A valine on an exposed strand, offering both its backbone and its hydrophobic side chain, sat amid the charged residues of this site on the KaiB domain-containing protein from Actinomycetes. The binder was an antibody Fv. All structures and outcomes here were computed, and no measured affinity supports them.

Target: MSAQRGRREGLWVSTPMTTYSFRLYVVGQTPRSASAASNLRGLCDTYLPGCHEIEVIDAATRPDLAEEERILATPTVIRVAPLPKFRVIGDLSDQGRVARFLGLPGVNAASPDGPER

Starting Fv: VH: EVQLQESGPSLVKPSQTLSLTCSVTGDSVTSGKWSWIRKFPGNKLEYMGYINQDGDALYHPSLKSRISITRDTSKNQYYLQLNSVTTEDTATYYCASHSGDVWGAGTTVTVSS VL: DIVLTQSPATLSVTPGDSVSLSCRASQSVEDSVHWYQQKSHESPRLLIKYASTLMSGIPSRFSGSGSGTDFTLSINSVETEDFGMYFCQQSLYYPRTFGGGTKLEIK

Predicted complex (target, then binder):
Amino acid sequence: MSAQRGRREGLWVSTPMTTYSFRLYVVGQTPRSASAASNLRGLCDTYLPGCHEIEVIDAATRPDLAEEERILATPTVIRVAPLPKFRVIGDLSDQGRVARFLGLPGVNAASPDGPER
Amino acid sequence: EVQLQESGPSLVKPSQTLSLTCSVTGDSVTSGKWSWIRKFPGNKLEYMGYINQDGDALYHPSLKSRISITRDTSKNQYYLQLNSVTTEDTATYYCASHSGDVWGAGTTVTVSS
Amino acid sequence: DIVLTQSPATLSVTPGDSVSLSCRASQSVEDSVHWYQQKSHESPRLLIKYASTLMSGIPSRFSGSGSGTDFTLSINSVETEDFGMYFCQQSLYYPRTFGGGTKLEIK
Repeated sequence: MSAQRGRREGLWVSTPMTTYSFRLYVVGQTPRSASAASNLRGLCDTYLPGCHEIEVIDAATRPDLAEEERILATPTVIRVAPLPKFRVIGDLSDQGRVARFLGLPGVNAASPDGPER
Repeated sequence: EVQLQESGPSLVKPSQTLSLTCSVTGDSVTSGKWSWIRKFPGNKLEYMGYINQDGDALYHPSLKSRISITRDTSKNQYYLQLNSVTTEDTATYYCASHSGDVWGAGTTVTVSS
Repeated sequence: DIVLTQSPATLSVTPGDSVSLSCRASQSVEDSVHWYQQKSHESPRLLIKYASTLMSGIPSRFSGSGSGTDFTLSINSVETEDFGMYFCQQSLYYPRTFGGGTKLEIK
């Protein structure tokens, strides 16, 4: 576990942080692929400020990498670290849902979709 | 404080395998992502690949057929193997954290008869 | 692969000058550009992460800006220890790529 230090108002603050690593699989350089990347970045900025890494893999140019992870649909995001791995397939615009399925910290598990919603 | 140190040969003959070791101190090799990067004559830098926390590696497409990045958790080391080297593989090789905030000192490898 | 084009290739200045170094990406990489300094016989040192975040221990005369395809590293009042190579690097699209570098040298 690597610790990162933050700066706050001219004071050094040392906080232990786990860096979360994500691979986002897309197909082609399309508006859909751009939205997926933007949505994932927004999610990480909200739940993991300063402690995330995102890597986009284009399955159109690297089908071998998509095959190794058995990517059957895009977009797919995989949390590759910390373990265990989590994945979410499809629309990434619902930050709360995606954060819950990716096991991110700070997610209120008591407010998932209920029977009514 | 995380520290990285490369070790290995400084001279390798064409067609041989280049093998380098990176010793990691101040962190576990299993708790981070670790990269190999090389700098060619003329100041061109290339990410060669990296190894994830789970031991899975991802390689530059141009090297995929001849590169291997592995680790030994008991020694807290990770390794580069580059098969079938040519003079075009002459470079300074660095191990680095994938975040780029920690680098080894680098080791210059010359591929020559 | 994402191509990063750095300009100028060489920048000759006198200590005390203020300079700007350019990095242009072949397609948008959002803010996922990082800047490194490499002096002779040293390993690269990360200066700026995510376009504008100054790393701990880096002098405040360094700053970064930009997003999308156009990025700038600025050095306000260059000091003698600042001469060397400067590289930009993108981390959004695999494989990660570096620019060709800008050499900052004394006039």

H: and L: mark the heavy and light chains, each numbered sequentially; unprefixed residues belong to the target. Initially, CDR-L3 made backbone hydrogen bonds with that valine, Val56, while CDR-H2 met Arg23, Glu55 and Lys85, and CDR-L1 reached the helix bearing Arg41. Each mutant was built on the working design, the best so far, and compared with it.

The H:L58I mutant fell far below the starting design in predicted binding. In CDR-H2, H:Leu58 had packed against Arg23 and Leu65; with isoleucine, no reliable pose emerged. Both are hydrophobic, so branching nearer the backbone may have spoiled the fit.

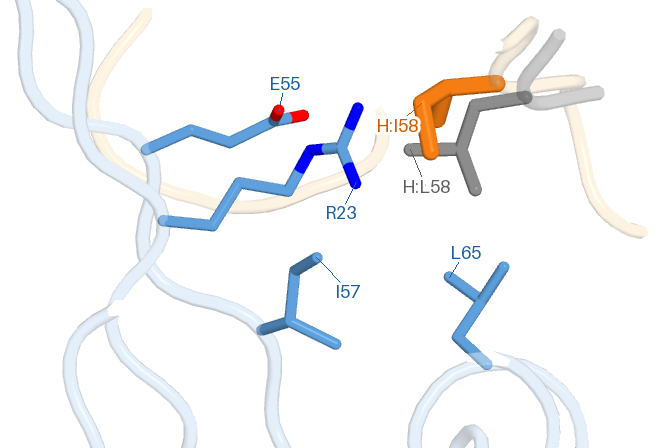
H:L58I near Arg23, Glu55 and Leu65, with the old side chain gray, the new one orange and target residues blue. In every panel, a dashed line is a polar contact in that particular model; the description keeps to bonds found in a majority of the models.

The binder with H:H98S/L:R96K was predicted to outbind the starting design and became the working design. In CDR-H3, H:His98 had grazed Glu53, whereas serine made no lasting contact. In CDR-L3, lysine came just within reach of Glu55, a complementary charge that arginine had not steadily engaged. L:Tyr94 also gained packing on Arg62. Neither mutation could be credited alone.

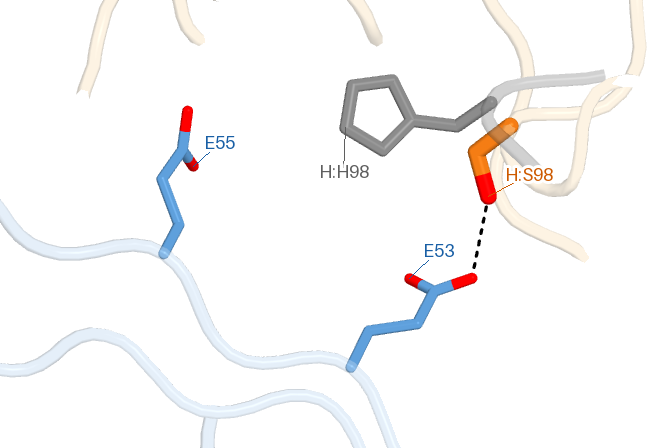
H:H98S with Glu53 and Glu55.

The sequence containing H:T30N bound with about unchanged tightness in the model and was not kept. Neither threonine nor asparagine at this CDR-H1 position held a contact with the target.

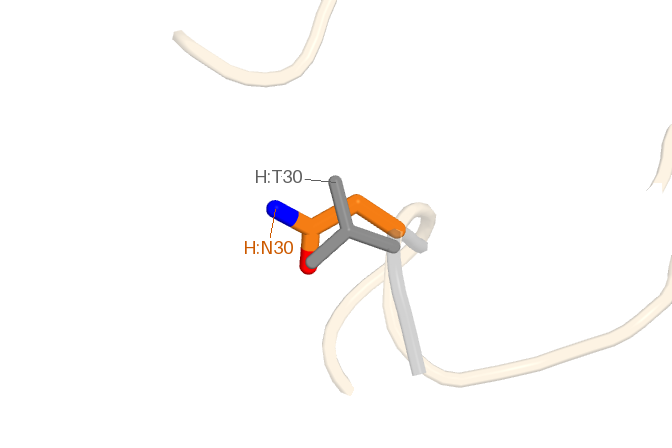
H:T30N, with no target residue close enough to draw.

Checked in silico, L:L92K/L:Y93M looked like a major downgrade. Both original CDR-L3 residues had packed on Val56, and L:Leu92 also hydrogen-bonded to it backbone to backbone. The mutant could not be placed with confidence. A charge beside this hydrophobic patch was a plausible cause, though losing the aromatic ring may also have mattered.

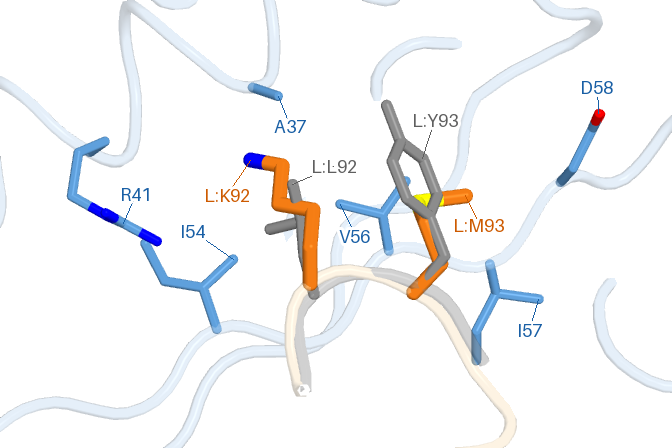
L:L92K/L:Y93M overlaid on the earlier pose, near Ile54, Val56 and Ile57.

With H:Q53E, the modelled complex seemed more loosely bound. H:Gln53 in CDR-H2 had rested against Ala81, which glutamate only brushed. A nonpolar neighbour probably offered the new charge little compensation for lost water.

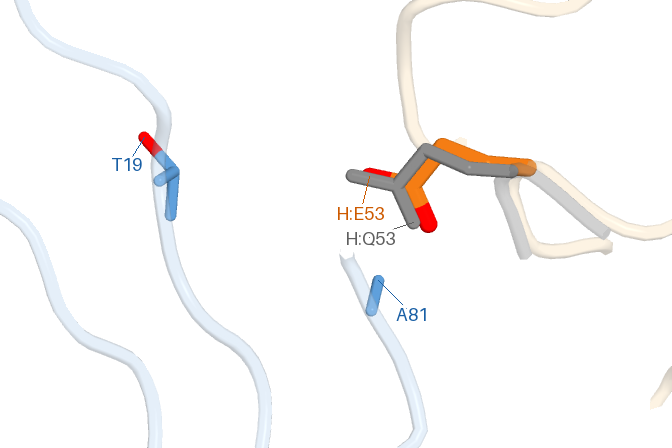
H:Q53E with Thr19 and Ala81.

Predicted binding by the L:E30L mutant far surpassed that of the working design, and it was carried forward. In CDR-L1, glutamate had only skimmed Ala37, Ser38 and Arg41. Leucine packed against Ser38 and Arg41, and H:Leu58 regained packing on Arg23. Despite the arginine's charge, this spot apparently suited a hydrophobic group lying along the helix better than a loosely placed acid.

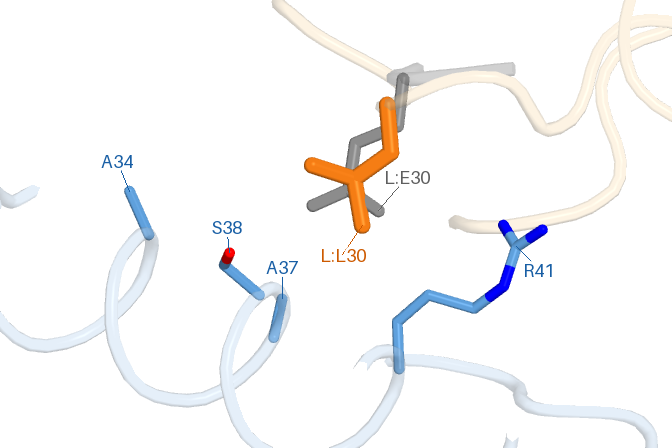
L:E30L with Ala34, Ala37, Ser38 and Arg41.

The H:Y50F/L:Y93N pair was predicted to underperform the working design by a wide margin. H:Tyr50 in CDR-H2 had hydrogen-bonded to Arg23 and Glu55, and L:Tyr93 had packed on Val56. No dependable pose was found for the mutant. Removing the hydroxyl from one or the ring from the other could have been responsible.

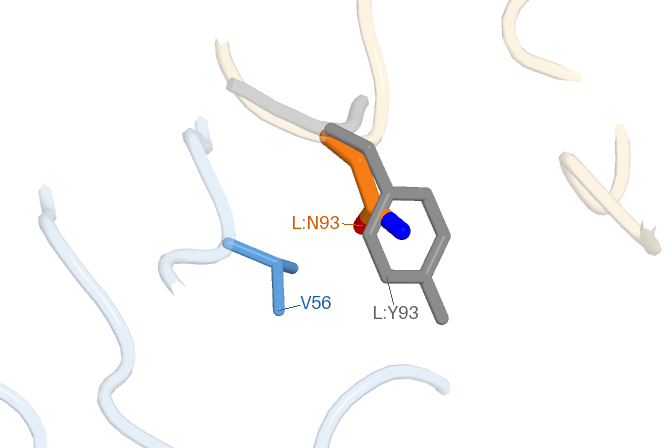
L:Y93N overlaid on the earlier pose, beside Val56.

The binder with H:L58F/L:Y50L fell short of the working design in computed binding. Phenylalanine preserved the packing on Arg23. In CDR-L2, leucine lost the tyrosine's faint contacts with Arg41 and His52, while L:Ser32 gained a hydrogen bond to Arg41. These modest shifts did not clearly explain the decline.

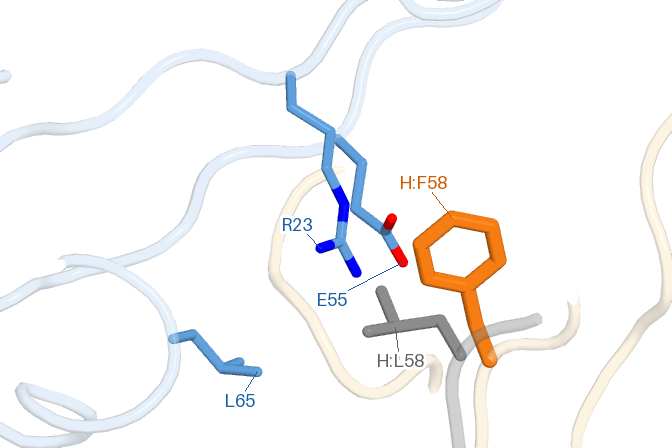
H:L58F with Arg23, Glu55 and Leu65.

The sequence containing H:K33H/L:S91R was predicted to bind about as tightly and was set aside. In CDR-H1, the H:Lys33 salt bridge to Glu53 gave way to histidine packing and hydrogen bonding with Ser21. In CDR-L3, serine had grazed Ile54, and arginine merely grazed Ile54 and Glu53. Elsewhere, H:Gln53 packed on Ala81, L:Tyr50 bonded to the His52 backbone and L:Lys96 paired with Glu55, so gains may have offset the lost bridge.

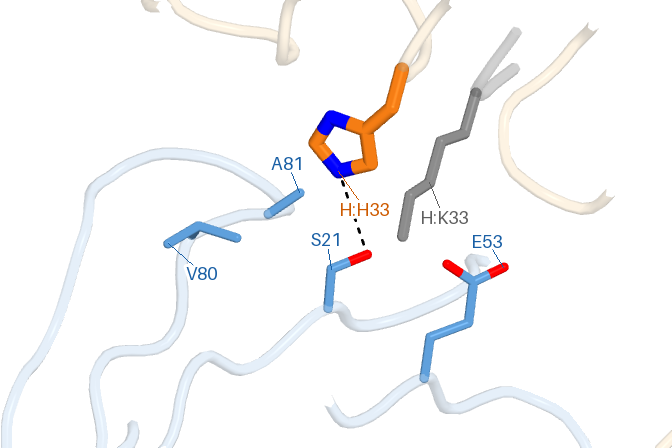
H:K33H with Ser21, Glu53, Val80 and Ala81.

In silico, H:N52L looked like an upgrade, and it joined the working design. Asparagine in CDR-H2 had hardly reached Arg23, whereas leucine packed on Val80, a hydrophobic match that likely helped. H:Gln53 gained packing and a backbone hydrogen bond at Leu83, and L:Tyr50 bonded to the His52 backbone. Packing of H:Tyr50 on Glu55 and L:Gln27 on Gln29 was lost.

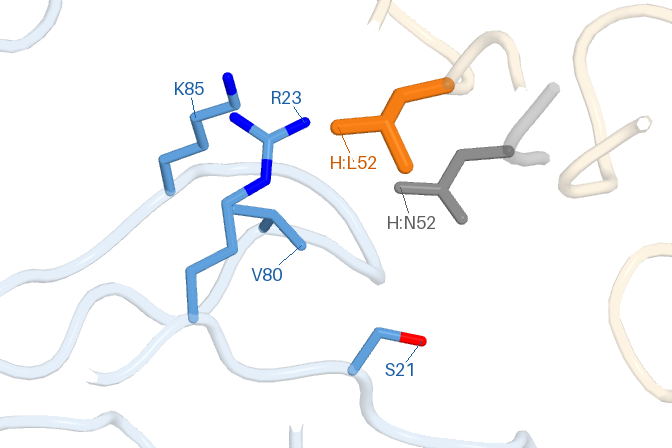
H:N52L with Ser21, Arg23, Val80 and Lys85.

With L:L92N, the predicted complex seemed much more loosely bound. Asparagine kept the backbone hydrogen bond to Val56 but lost leucine's packing on Ile54 and Val56. The contacts of H:Leu58 with Arg23 and L:Lys96 with Glu55 also disappeared. Backbone pairing apparently needed a hydrophobic side chain alongside it.

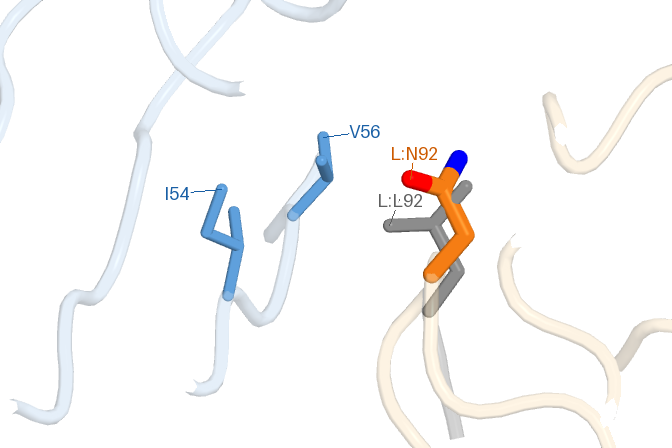
L:L92N with Ile54 and Val56.

Computed binding by the L:Y50R/L:Y93F mutant resembled that of the working design, which stayed unchanged. Arginine traded the His52 backbone bond for a salt bridge with Asp45 and packed against the like-charged Arg41. Phenylalanine still packed on Val56, suggesting that the L:Tyr93 hydroxyl was dispensable. Other contacts shifted both ways: L:Ser32 bonded to Arg41, for example, while H:Gln53 left Leu83.

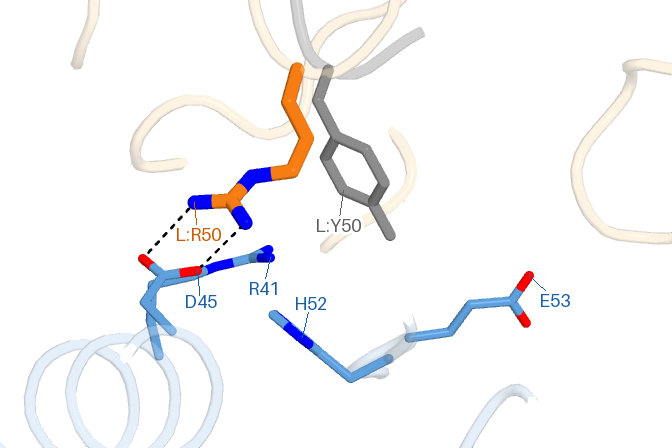
L:Y50R with Arg41, Asp45, His52 and Glu53.

The H:S99M mutant matched the working design in predicted binding and was not retained. Serine in CDR-H3 had been marginal to Glu53; methionine packed on it and hydrogen-bonded through the backbone, and H:Ser98 added another hydrogen bond to it. Why these extra contacts brought no benefit was unclear.

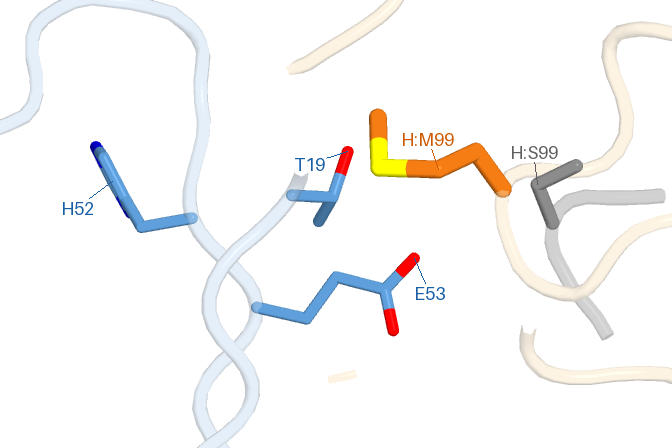
H:S99M with Thr19, His52 and Glu53.

The binder with L:L92Q/L:K96F was expected to bind far more weakly than the working design. Glutamine, like asparagine, kept the Val56 backbone bond without packing on Ile54 or Val56. Phenylalanine replaced the salt bridge to Glu55 with packing alone. The first loss echoed L:L92N, but either could have contributed.

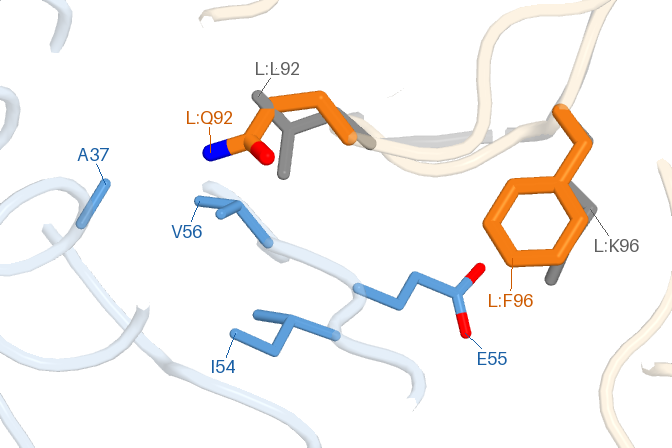
L:L92Q/L:K96F with Ala37, Ile54, Glu55 and Val56.

The sequence containing L:D31F bound much more loosely in the model. L:Asp31 in CDR-L1 had formed a salt bridge with Arg41, against which phenylalanine only packed, and the L:Lys96 bridge to Glu55 vanished too. Arg41 seemed to need its charge partner here, even though it accepted leucine one position earlier.

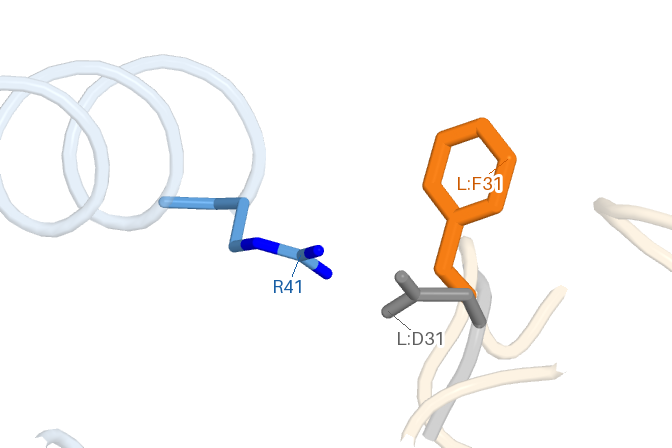
L:D31F with Arg41.

Evaluated in silico, L:L30Y/L:K96Y looked like a steep downgrade. Tyrosine packed on Arg41 as L:Leu30 had, while the second tyrosine exchanged the Glu55 salt bridge for a hydrogen bond and packing. A neutral ring may have been a poor substitute for lysine, although extra bulk against the helix could also have hurt.

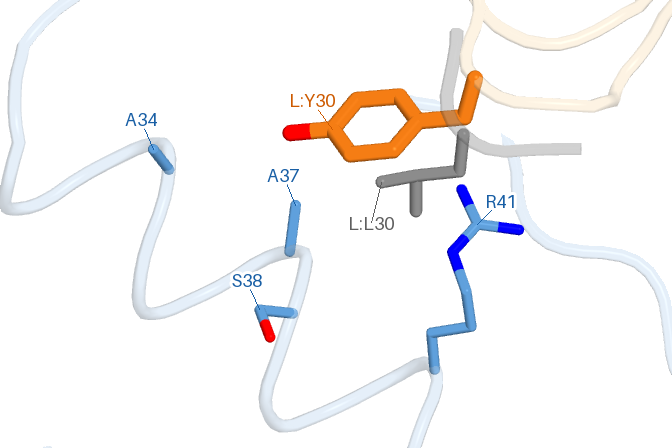
L:L30Y with Ala34, Ala37, Ser38 and Arg41.

The best design overall carried H:N52L/H:H98S/L:E30L/L:R96K. It had a confidently modelled interface and was predicted to bind far better than the start.

Final Fv: VH: EVQLQESGPSLVKPSQTLSLTCSVTGDSVTSGKWSWIRKFPGNKLEYMGYILQDGDALYHPSLKSRISITRDTSKNQYYLQLNSVTTEDTATYYCASSSGDVWGAGTTVTVSS VL: DIVLTQSPATLSVTPGDSVSLSCRASQSVLDSVHWYQQKSHESPRLLIKYASTLMSGIPSRFSGSGSGTDFTLSINSVETEDFGMYFCQQSLYYPKTFGGGTKLEIK

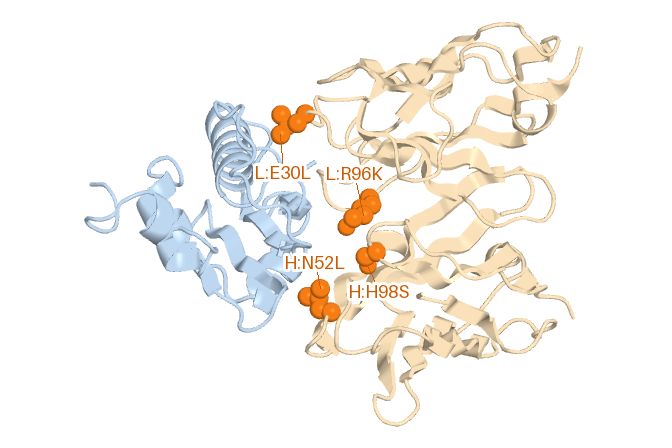
The final complex, with the target pale blue, the binder pale orange and side chains changed from the start as orange spheres.

Overall, the predictions favored hydrophobic packing flanked by matched charges. Leucine suited L:92 against Ile54 and Val56, L:30 against Arg41, H:52 against Val80, and H:58 against Arg23 and Leu65. CDR-L3 held the strand through the backbones of L:Leu92 and L:Tyr94, with an aromatic ring at L:93. Around these, the predictions favored aspartate at L:31 for Arg41 and neutral glutamine at H:53. Lysine at L:96 for Glu55 and tyrosine at H:50 for Arg23 and Glu55 also looked worth keeping, though neither was changed alone.

The changes to avoid, by prediction, were polar residues at L:92, isoleucine at H:58, glutamate at H:53 or L:30, and aromatic replacements for L:Asp31 or, less certainly, L:Lys96. Additional contacts around Glu53 brought no predicted gain.